An arginine on a loop stands out at the edge of an otherwise mostly helical binding site on the HK97 gp10 family phage protein from Comamonas. Beside it, the target's helices present a long strip of leucine, valine and isoleucine side chains, bordered by charges. The 71-residue minibinder studied here laid two helices along that strip. All the structures and binding outcomes below were predicted by computer, and none was measured in an experiment.

Target sequence: MLKLDLDLKKVTQKLDGITKATQEAVRPAAQAGAQVLYERVRQEAPVSKAAHNFHIEGRVYGPFKPGSLRDSVYQVYAQGKSNNRKATYEVSFNHSEAPYGFMVLRGTSQLPANDFIGRAYDIASTAAAVVVKTRLENSIKKAK

Starting binder: SGAFQQAVKSAARLLNKIIKELKKDVKKLAKEVKKEVKRGSKKAKSWARQLKRLQRKLKNFEKMVKAIGND

Computed backbone of the complex, before any changes:
């Protein structure tokens, strides 16, 4: 009698605790992984030796200081792709600060393509995944 | 890429082990509740409702874990 009430309560509390811990762990784990990628994208972004101008669609933009593209790199929580069960972070560059960034990525007739974002992902994706995994596992173990 | 997907699958495996253990506990509780219903215990109706709620919670958790594994 009393044992069955306690056993039902105990299992319910354990499930509620694990559910809450899992829900709460998703965003911090995703952010920690995104931070690894963000840092690598900044490292791989090309840095010119001198200030420069870019010609984009008939407009002249600049001058841009060395490191403007690197410094325009950001990470953000994608609210439209995220919910209580899924956290999506995006790593990109600010088009207002570095409007020439797409020309760097895709290249032009006069500038070879430099996929510094894809390269950073290839280099750092394993480390980022380990960070996500470790954060999720630690949060789940805490709830036990 | 493949490394990220493998890490997500590894986290999902840990959660699935926990689900498997919880399923064993719930199955054991279901047998005990069934016994008490057959005995005609006064609280059997309350225990049956609690068990059904717990089974629903476990099913919802499984669904959440599956969604994480697809990220």
């Amino acid at each position: 009698m009393l044992k069955l009430d306690l056993d039902l309560k105990k299992v319910t509390q354990k499930l509620d605790g694990i559910t809450k811990a899992t829900q709460e762990a998703v965003r911090p784990a995703a952010q920690a992984g995104a931070q690894v990628l963000y840092e690598r994208v900044r490292q791989e972004a090309p840095v010119s030796k001198a200030a420069h101008n870019f010609h984009i669609e008939g407009r002249v933009y600049g001058p841009f200081k060395p490191g403007s593209l690197r410094d325009s790199v950001y990470q953000v929580y994608a609210q439209g792709k995220s919910n209580n069960r899924k956290a999506t972070y995006e790593v990109s560059f600010n088009h207002s600060e570095a409007p020439y960034g797409f020309m760097v990525l895709r290249g032009t007739s006069q500038l070879p393509a430099n996929d510094f974002i894809g390269r950073a992902y290839d280099i750092a994706s394993t480390a980022a995944a380990v960070v996500v995994k470790t954060r999720l596992e630690n949060s789940i173990k805490k709830a036990k | 890429s493949g490394a990220f997907q493998q890490a997500v699958k590894s986290a999902a495996r840990l959660l699935n082990k926990i689900i498997k253990e919880l399923k064993k506990d719930v199955k054991k509780l279901a047998k005990e509740v069934k016994k008490e219903v057959k005995r005609g215990s006064k609280k059997a109706k309350s225990w049956a409702r609690q068990l059904k709620r717990l089974q629903r919670k476990l099913k919802n958790f499984e669904k959440m874990v599956k969604a994480i594994g697809n990220d």

Each variant was made from the best design so far, the incumbent, and compared with it. Target residues are identified as such, and all others belong to the binder.

## Variant 1: positions 4 and 14

Phe4 to Met and Leu14 to Tyr, both in the first helix, left predicted affinity about the same. Phe4 had rested against target Val132, which methionine only grazed. Tyrosine took over the leucine's contacts with target Glu137 and Ile140, so the larger ring apparently fitted without adding much. The starting design remained the incumbent.

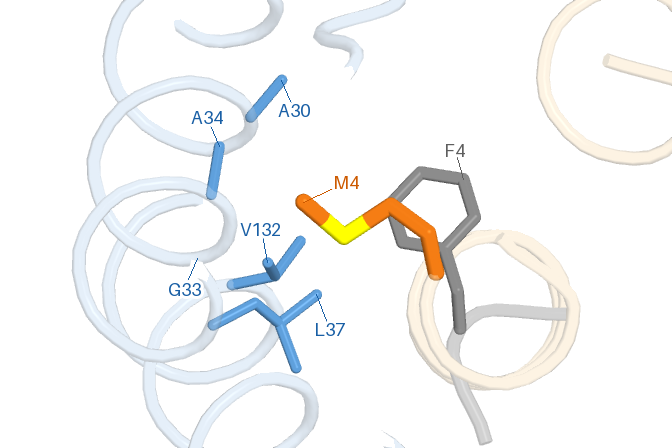
Phe4 to Met near target Leu37 and Val132, with the old binder laid onto the new pose, the old side chain gray, the new one orange and target residues blue. Throughout, dashed lines are the polar contacts of just the one model drawn; the text follows the consensus of the predictions, so the two can differ.

## Variant 2: positions 32 and 41

With Glu32 to Leu and Ser41 to Trp, the binder was less likely to bind, by the model. Glu32, in the first helix, had lain against target Leu4, while Ser41, in the connecting loop, had just reached target Met1. The variant could not be placed reliably on the target, leaving no new contacts to explain the decline.

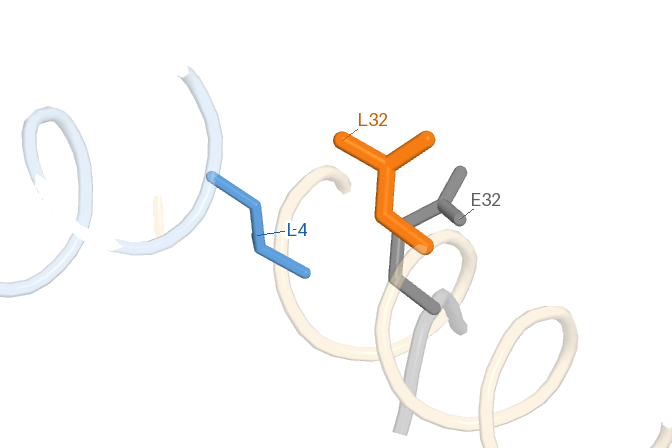
Glu32 to Leu beside target Leu4.

## Variant 3: positions 51 and 54

Leu51 to Phe and Leu54 to Lys, in the second helix, ranked far worse. Leu54 had sat against target Val11 and Thr12, whereas Leu51 had only brushed target Leu8. No dependable arrangement of the new complex emerged. Burying a lysine's charge against a largely nonpolar surface is costly and offers a plausible explanation, although this pair did not separate the two mutations.

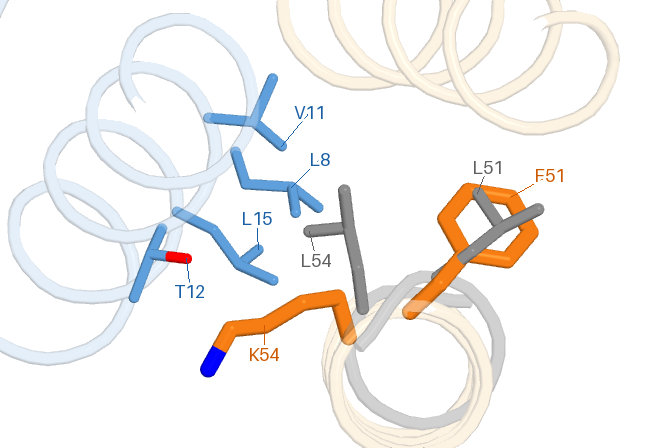
Leu54 to Lys and Leu51 to Phe, with target Leu8, Val11, Thr12 and Leu15.

## Variant 4: positions 61 and 68

Predicted affinity was lower after Phe61 to Ile and Ile68 to Glu, farther along the second helix. The phenyl ring had spanned target Leu15, Ile18 and Thr19, and isoleucine kept only the last two. Ile68 had lightly touched target Thr22, Val26 and Arg85, while glutamate settled against that arginine. Asp71 also lost contact with target Lys86. Both mutations removed nonpolar surface, which may have outweighed the contacts Phe4 gained with target Tyr121 and Ala128.

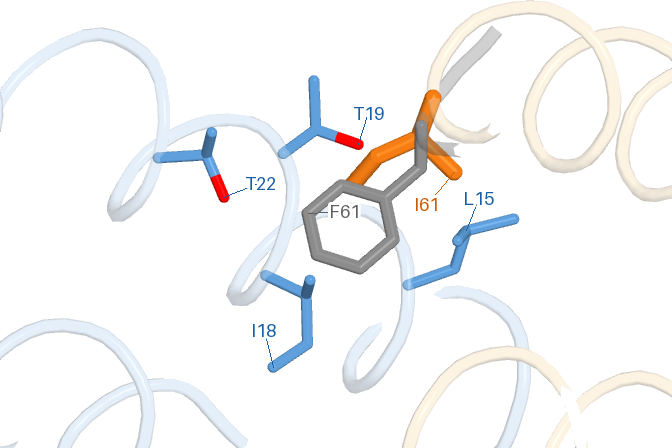
Phe61 to Ile among target Leu15, Ile18, Thr19 and Thr22.

## Variant 5: positions 7 and 64

The variant combining Ala7 to Tyr with Met64 to Trp was predicted to bind far more tightly and became the incumbent. In the second helix, Met64 had contacted target Thr19, Thr22, Gln23 and Arg85. Tryptophan gave up the first of these but reached target Asn84 and formed a hydrogen bond with it. A broad ring with a hydrogen-bond donor plausibly suits this polar junction of helix and loop.

In the first helix, residue 7 moved from target Ala129 to target Lys86, and the backbones of Gly2 and Phe4 formed hydrogen bonds with those of target Val91 and Tyr89. With both regions changing, neither mutation could take sole credit.

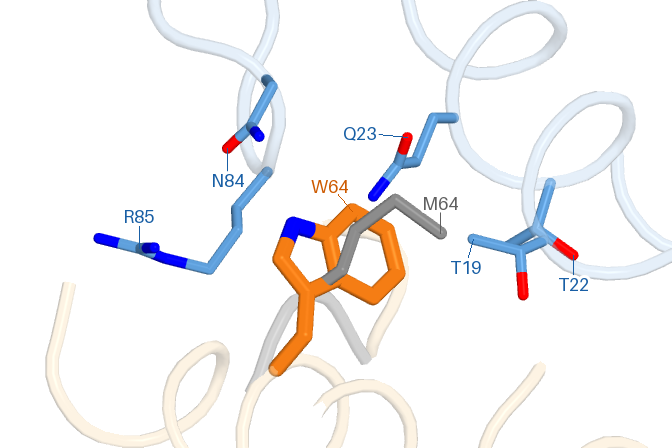
Met64 to Trp, with target Thr22, Gln23, Asn84 and Arg85.

## Variant 6: positions 3 and 68

Ala3 to Pro with Ile68 to Phe ranked level with the incumbent and was not kept. Residue 3 traded faint contacts around target Tyr89 for equally faint ones with target Ser125, Thr126 and Ala129, and Gly2 lost its backbone bond to target Val91. Phe68 retained the contact with target Arg85 and extended to target Leu136. The gains and losses may have cancelled.

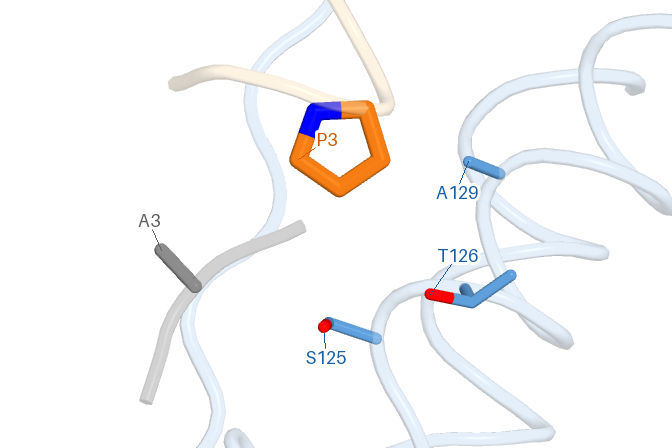
Ala3 to Pro near target Ser125, Thr126 and Ala129, with the old binder laid onto the new pose.

## Variant 7: positions 68 and 71

Ile68 to Phe, now paired with Asp71 to Gln, was superior by the score, and both mutations were carried forward. Phe68 again lay against target Arg85 and Leu136. At the binder's tail, Asp71's salt bridge with target Arg85 gave way to a hydrogen bond from glutamine to that residue's backbone, plus contact with target Lys86. Elsewhere, Ser10 gained a hydrogen bond to target Glu137.

Since Phe68 had brought no net gain alongside Pro3, the glutamine's fit to the loop is a reasonable explanation, though it may have needed Phe68 too.

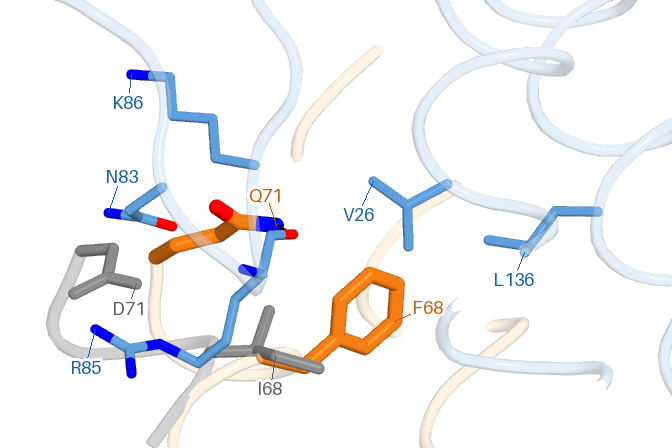
Asp71 to Gln and Ile68 to Phe, with target Arg85, Lys86 and Leu136.

## Variant 8: positions 3 and 7

Ala3 to Pro and Tyr7 to Ala gave a higher predicted affinity, making this the new incumbent. Where Ala3 had skimmed target Thr126 and Ala129, proline sat against target Ser125. Back at its starting identity, Ala7 still touched target Ala129 and Lys133 but lost the tyrosine's contact with target Val130.

Proline is often comfortable at the start of a helix, and a small residue at position 7 may have let the helices fit together more easily. The result also hinted that Trp64 had mattered more than Tyr7 in variant 5.

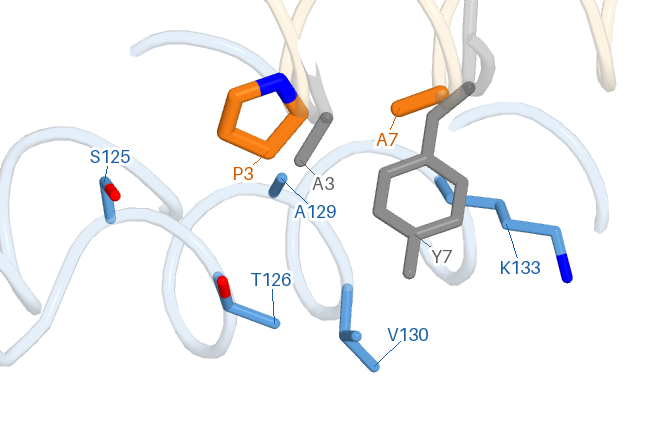
Tyr7 to Ala and Ala3 to Pro along target Ser125, Ala129, Val130 and Lys133.

## Variant 9: positions 14 and 58

The model judged Leu14 to Arg with Leu58 to Phe about as likely to bind as the incumbent, which stayed. Arginine kept contact with target Glu137 and Ile140 and added a salt bridge to the glutamate, but lost target Lys141. Phe58 met target Leu15 just as leucine had. Exposed salt bridges compete with water, which may be why this one brought no evident benefit.

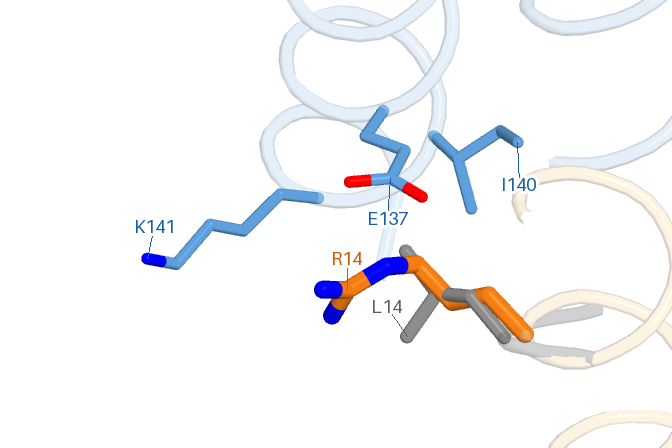
Leu14 to Arg beside target Glu137, Ile140 and Lys141.

## Variant 10: positions 51 and 71

Leu51 to Phe and Gln71 to Arg made no appreciable difference to the ranking and were set aside. Phe51 made fuller contact with target Leu8 than leucine had. Arg71 stayed against target Lys86 but lacked the glutamine's hydrogen bond to the loop, so that bond seemed dispensable here. The tolerance of Phe51 also pointed to Lys54 as the likelier problem in variant 3.

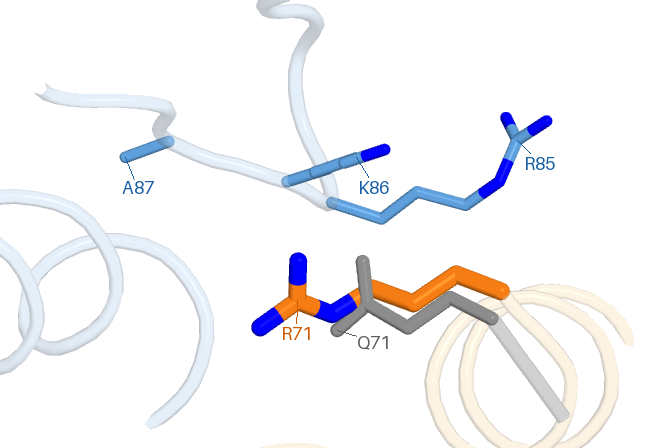
Gln71 to Arg near target Arg85, Lys86 and Ala87.

## Variant 11: positions 4 and 26

After Phe4 to Ser and Val26 to Ile, predicted affinity was essentially unchanged, and so was the incumbent. Phe4 had covered target Tyr121, Ser125, Ala128, Ala129 and Val132, whereas serine scarcely reached target Ala129. Residue 26 remained at the fringe of target Val11. The contacts did not explain why losing so much packing cost so little.

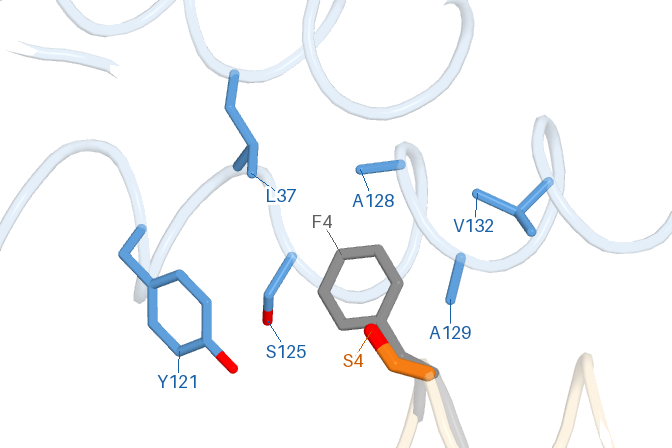
Phe4 to Ser, with target Tyr121, Ser125, Ala128, Ala129 and Val132.

## Variant 12: positions 22 and 47

Leu22 to Ser together with Trp47 to Val scored on a par with the incumbent and did not replace it. Serine lost the leucine's hold on target Lys14 and Leu15. Valine kept target Leu4 and Leu8 but gave up target Met1 and the hydrogen bond to target Asp5, whose salt bridge with Lys43 also disappeared. Neighbours may have compensated, as Gln50 formed a hydrogen bond to that aspartate and Leu51 closed in on target Leu8.

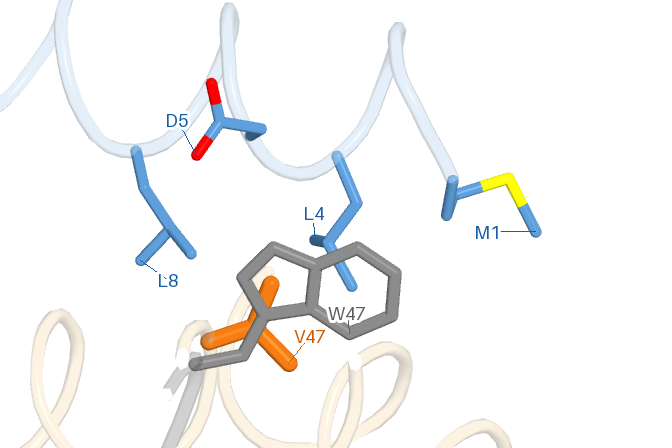
Trp47 to Val beside target Met1, Leu4, Asp5 and Leu8.

## Variant 13: positions 10 and 64

A binder carrying Ser10 to Ala and Trp64 to Tyr was predicted to bind about as tightly, so the incumbent held. Ala10 still touched target Lys133 but could not make the hydrogen bond to target Glu137. Tyr64 kept target Gln23 and Arg85, lost target Thr22 and Val26, and bonded to the backbone of target Asn84. Another aromatic ring with a polar group apparently served in tryptophan's place.

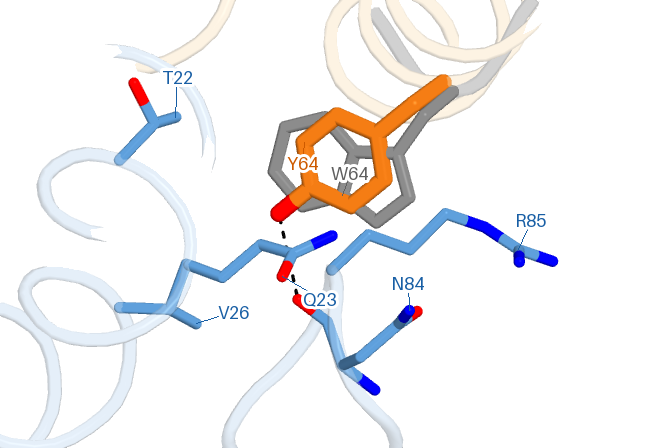
Trp64 to Tyr among target Thr22, Gln23, Val26, Asn84 and Arg85.

## Variant 14: positions 32 and 67

The ranking held steady with Glu32 to Leu and Ala67 to Glu, and neither was adopted. Leu32 contacted target Leu4 as glutamate had. Glu67 added a salt bridge to the alanine's contact with target Arg85, another charge pair without a visible reward. Because Leu32 was tolerated here, Trp41 became the stronger suspect in variant 2, although the surrounding sequence differed.

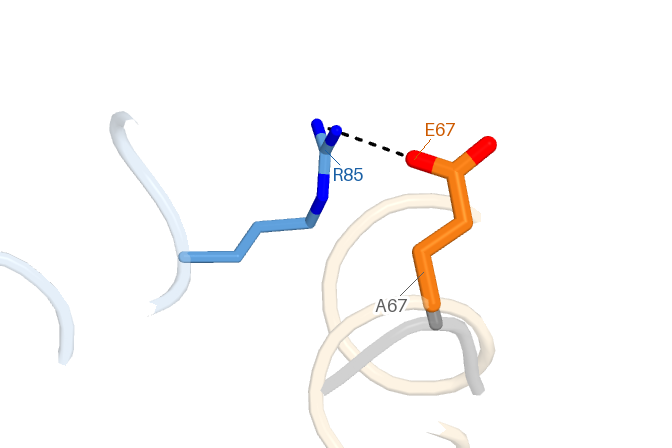
Ala67 to Glu next to target Arg85.

## Variant 15: positions 1 and 14

Ser1 to Gln and Leu14 to Glu were together neither superior nor inferior by the score, and were not retained. Gln1 lost the serine's hydrogen bond to target Tyr121. Leu14 had lain across target Glu137, Ile140 and Lys141, while glutamate only grazed the first. Like charges might have been expected to hurt, but position 14 had now accepted aromatic, basic and acidic replacements, suggesting that little depended on it.

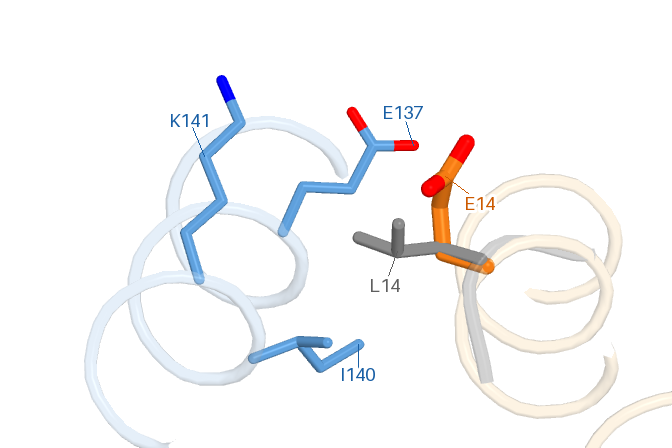
Leu14 to Glu near target Glu137, Ile140 and Lys141.

## Variant 16: positions 29 and 57

Leu29 to Gly with Lys57 to Ala left predicted affinity roughly where it was, and the incumbent stood. Glycine gave up contacts with target Asp7, Leu8 and Val11 for a slight touch on target Leu4. Alanine lost the salt bridge to target Asp16 and only brushed target Leu15. Glycine also tends to destabilize helices, and nothing in the new contacts accounted for this tolerance.

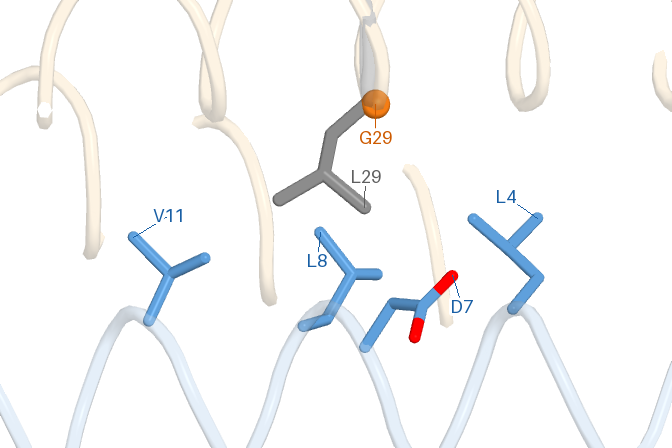
Leu29 to Gly, with target Leu4, Asp7, Leu8 and Val11.

## Variant 17: positions 64 and 68

With Trp64 to Asp and Phe68 to Gln, the design was predicted to bind far more weakly and was discarded. Asp64 formed a salt bridge with target Arg85 but lost the tryptophan's contacts with target Thr22, Gln23 and Val26. Gln68 stayed against the arginine and made a hydrogen bond to its backbone, while Gln71 lost its own bond there and Ala67 lost contact. The new polar interactions apparently could not replace the aromatic packing, though each mutation's share was unresolved.

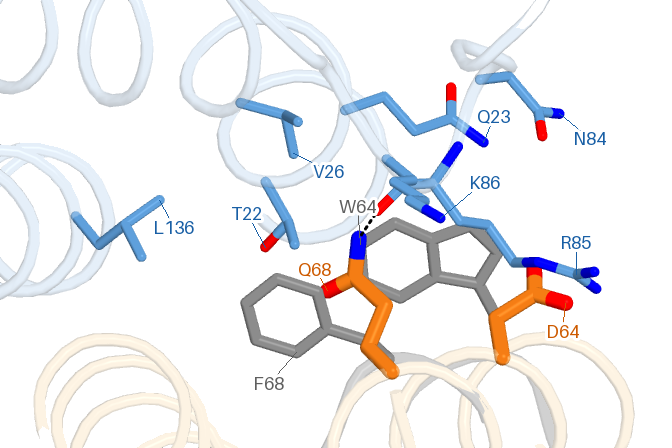
Trp64 to Asp and Phe68 to Gln, with target Thr22, Gln23, Val26 and Arg85.

## The best design and what the target favors

Variant 8 was the best overall and ranked far better than the start, with a confidently predicted interface. It carried Ala3 to Pro, Met64 to Trp, Ile68 to Phe and Asp71 to Gln.

Final binder: SGPFQQAVKSAARLLNKIIKELKKDVKKLAKEVKKEVKRGSKKAKSWARQLKRLQRKLKNFEKWVKAFGNQ

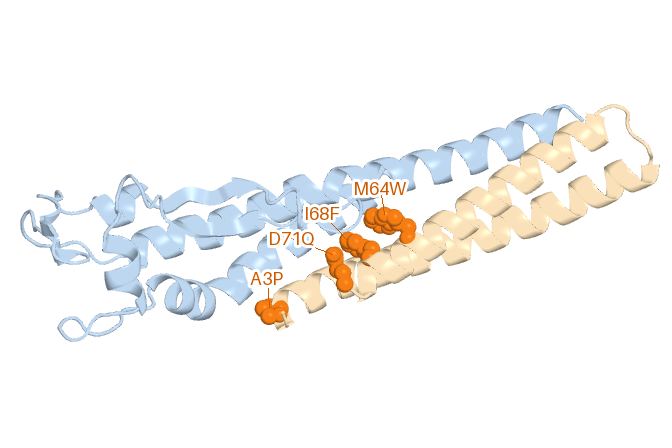
The whole final complex, with the target pale blue, the binder pale orange and the side chains that differ from the start as orange spheres.

The predictions favored a binder whose second helix covered the target's nonpolar strip and brought aromatic rings to the junction of target Thr22, Gln23 and Val26 with the Arg85 loop. That meant tryptophan or tyrosine at position 64, phenylalanine at 68, and glutamine or arginine at 71 against target Lys86. Along the strip, they favored keeping leucine at 54 and phenylalanine at 61, and at the start of the first helix, proline at 3 together with alanine at 7. Because mutations came in pairs, these individual preferences remain inferences.

The combinations to avoid, by the model, were those that put lysine at 54, made 64 and 68 polar, shrank 61 while making 68 acidic, or placed tryptophan in the connecting loop at 41. Positions 4, 14, 22, 29, 47 and 57 tolerated substantial changes despite their contacts, and added salt bridges brought no clear gain. The predictions favored preserving nonpolar and aromatic coverage from position 54 to 68 over adding charge pairs around it.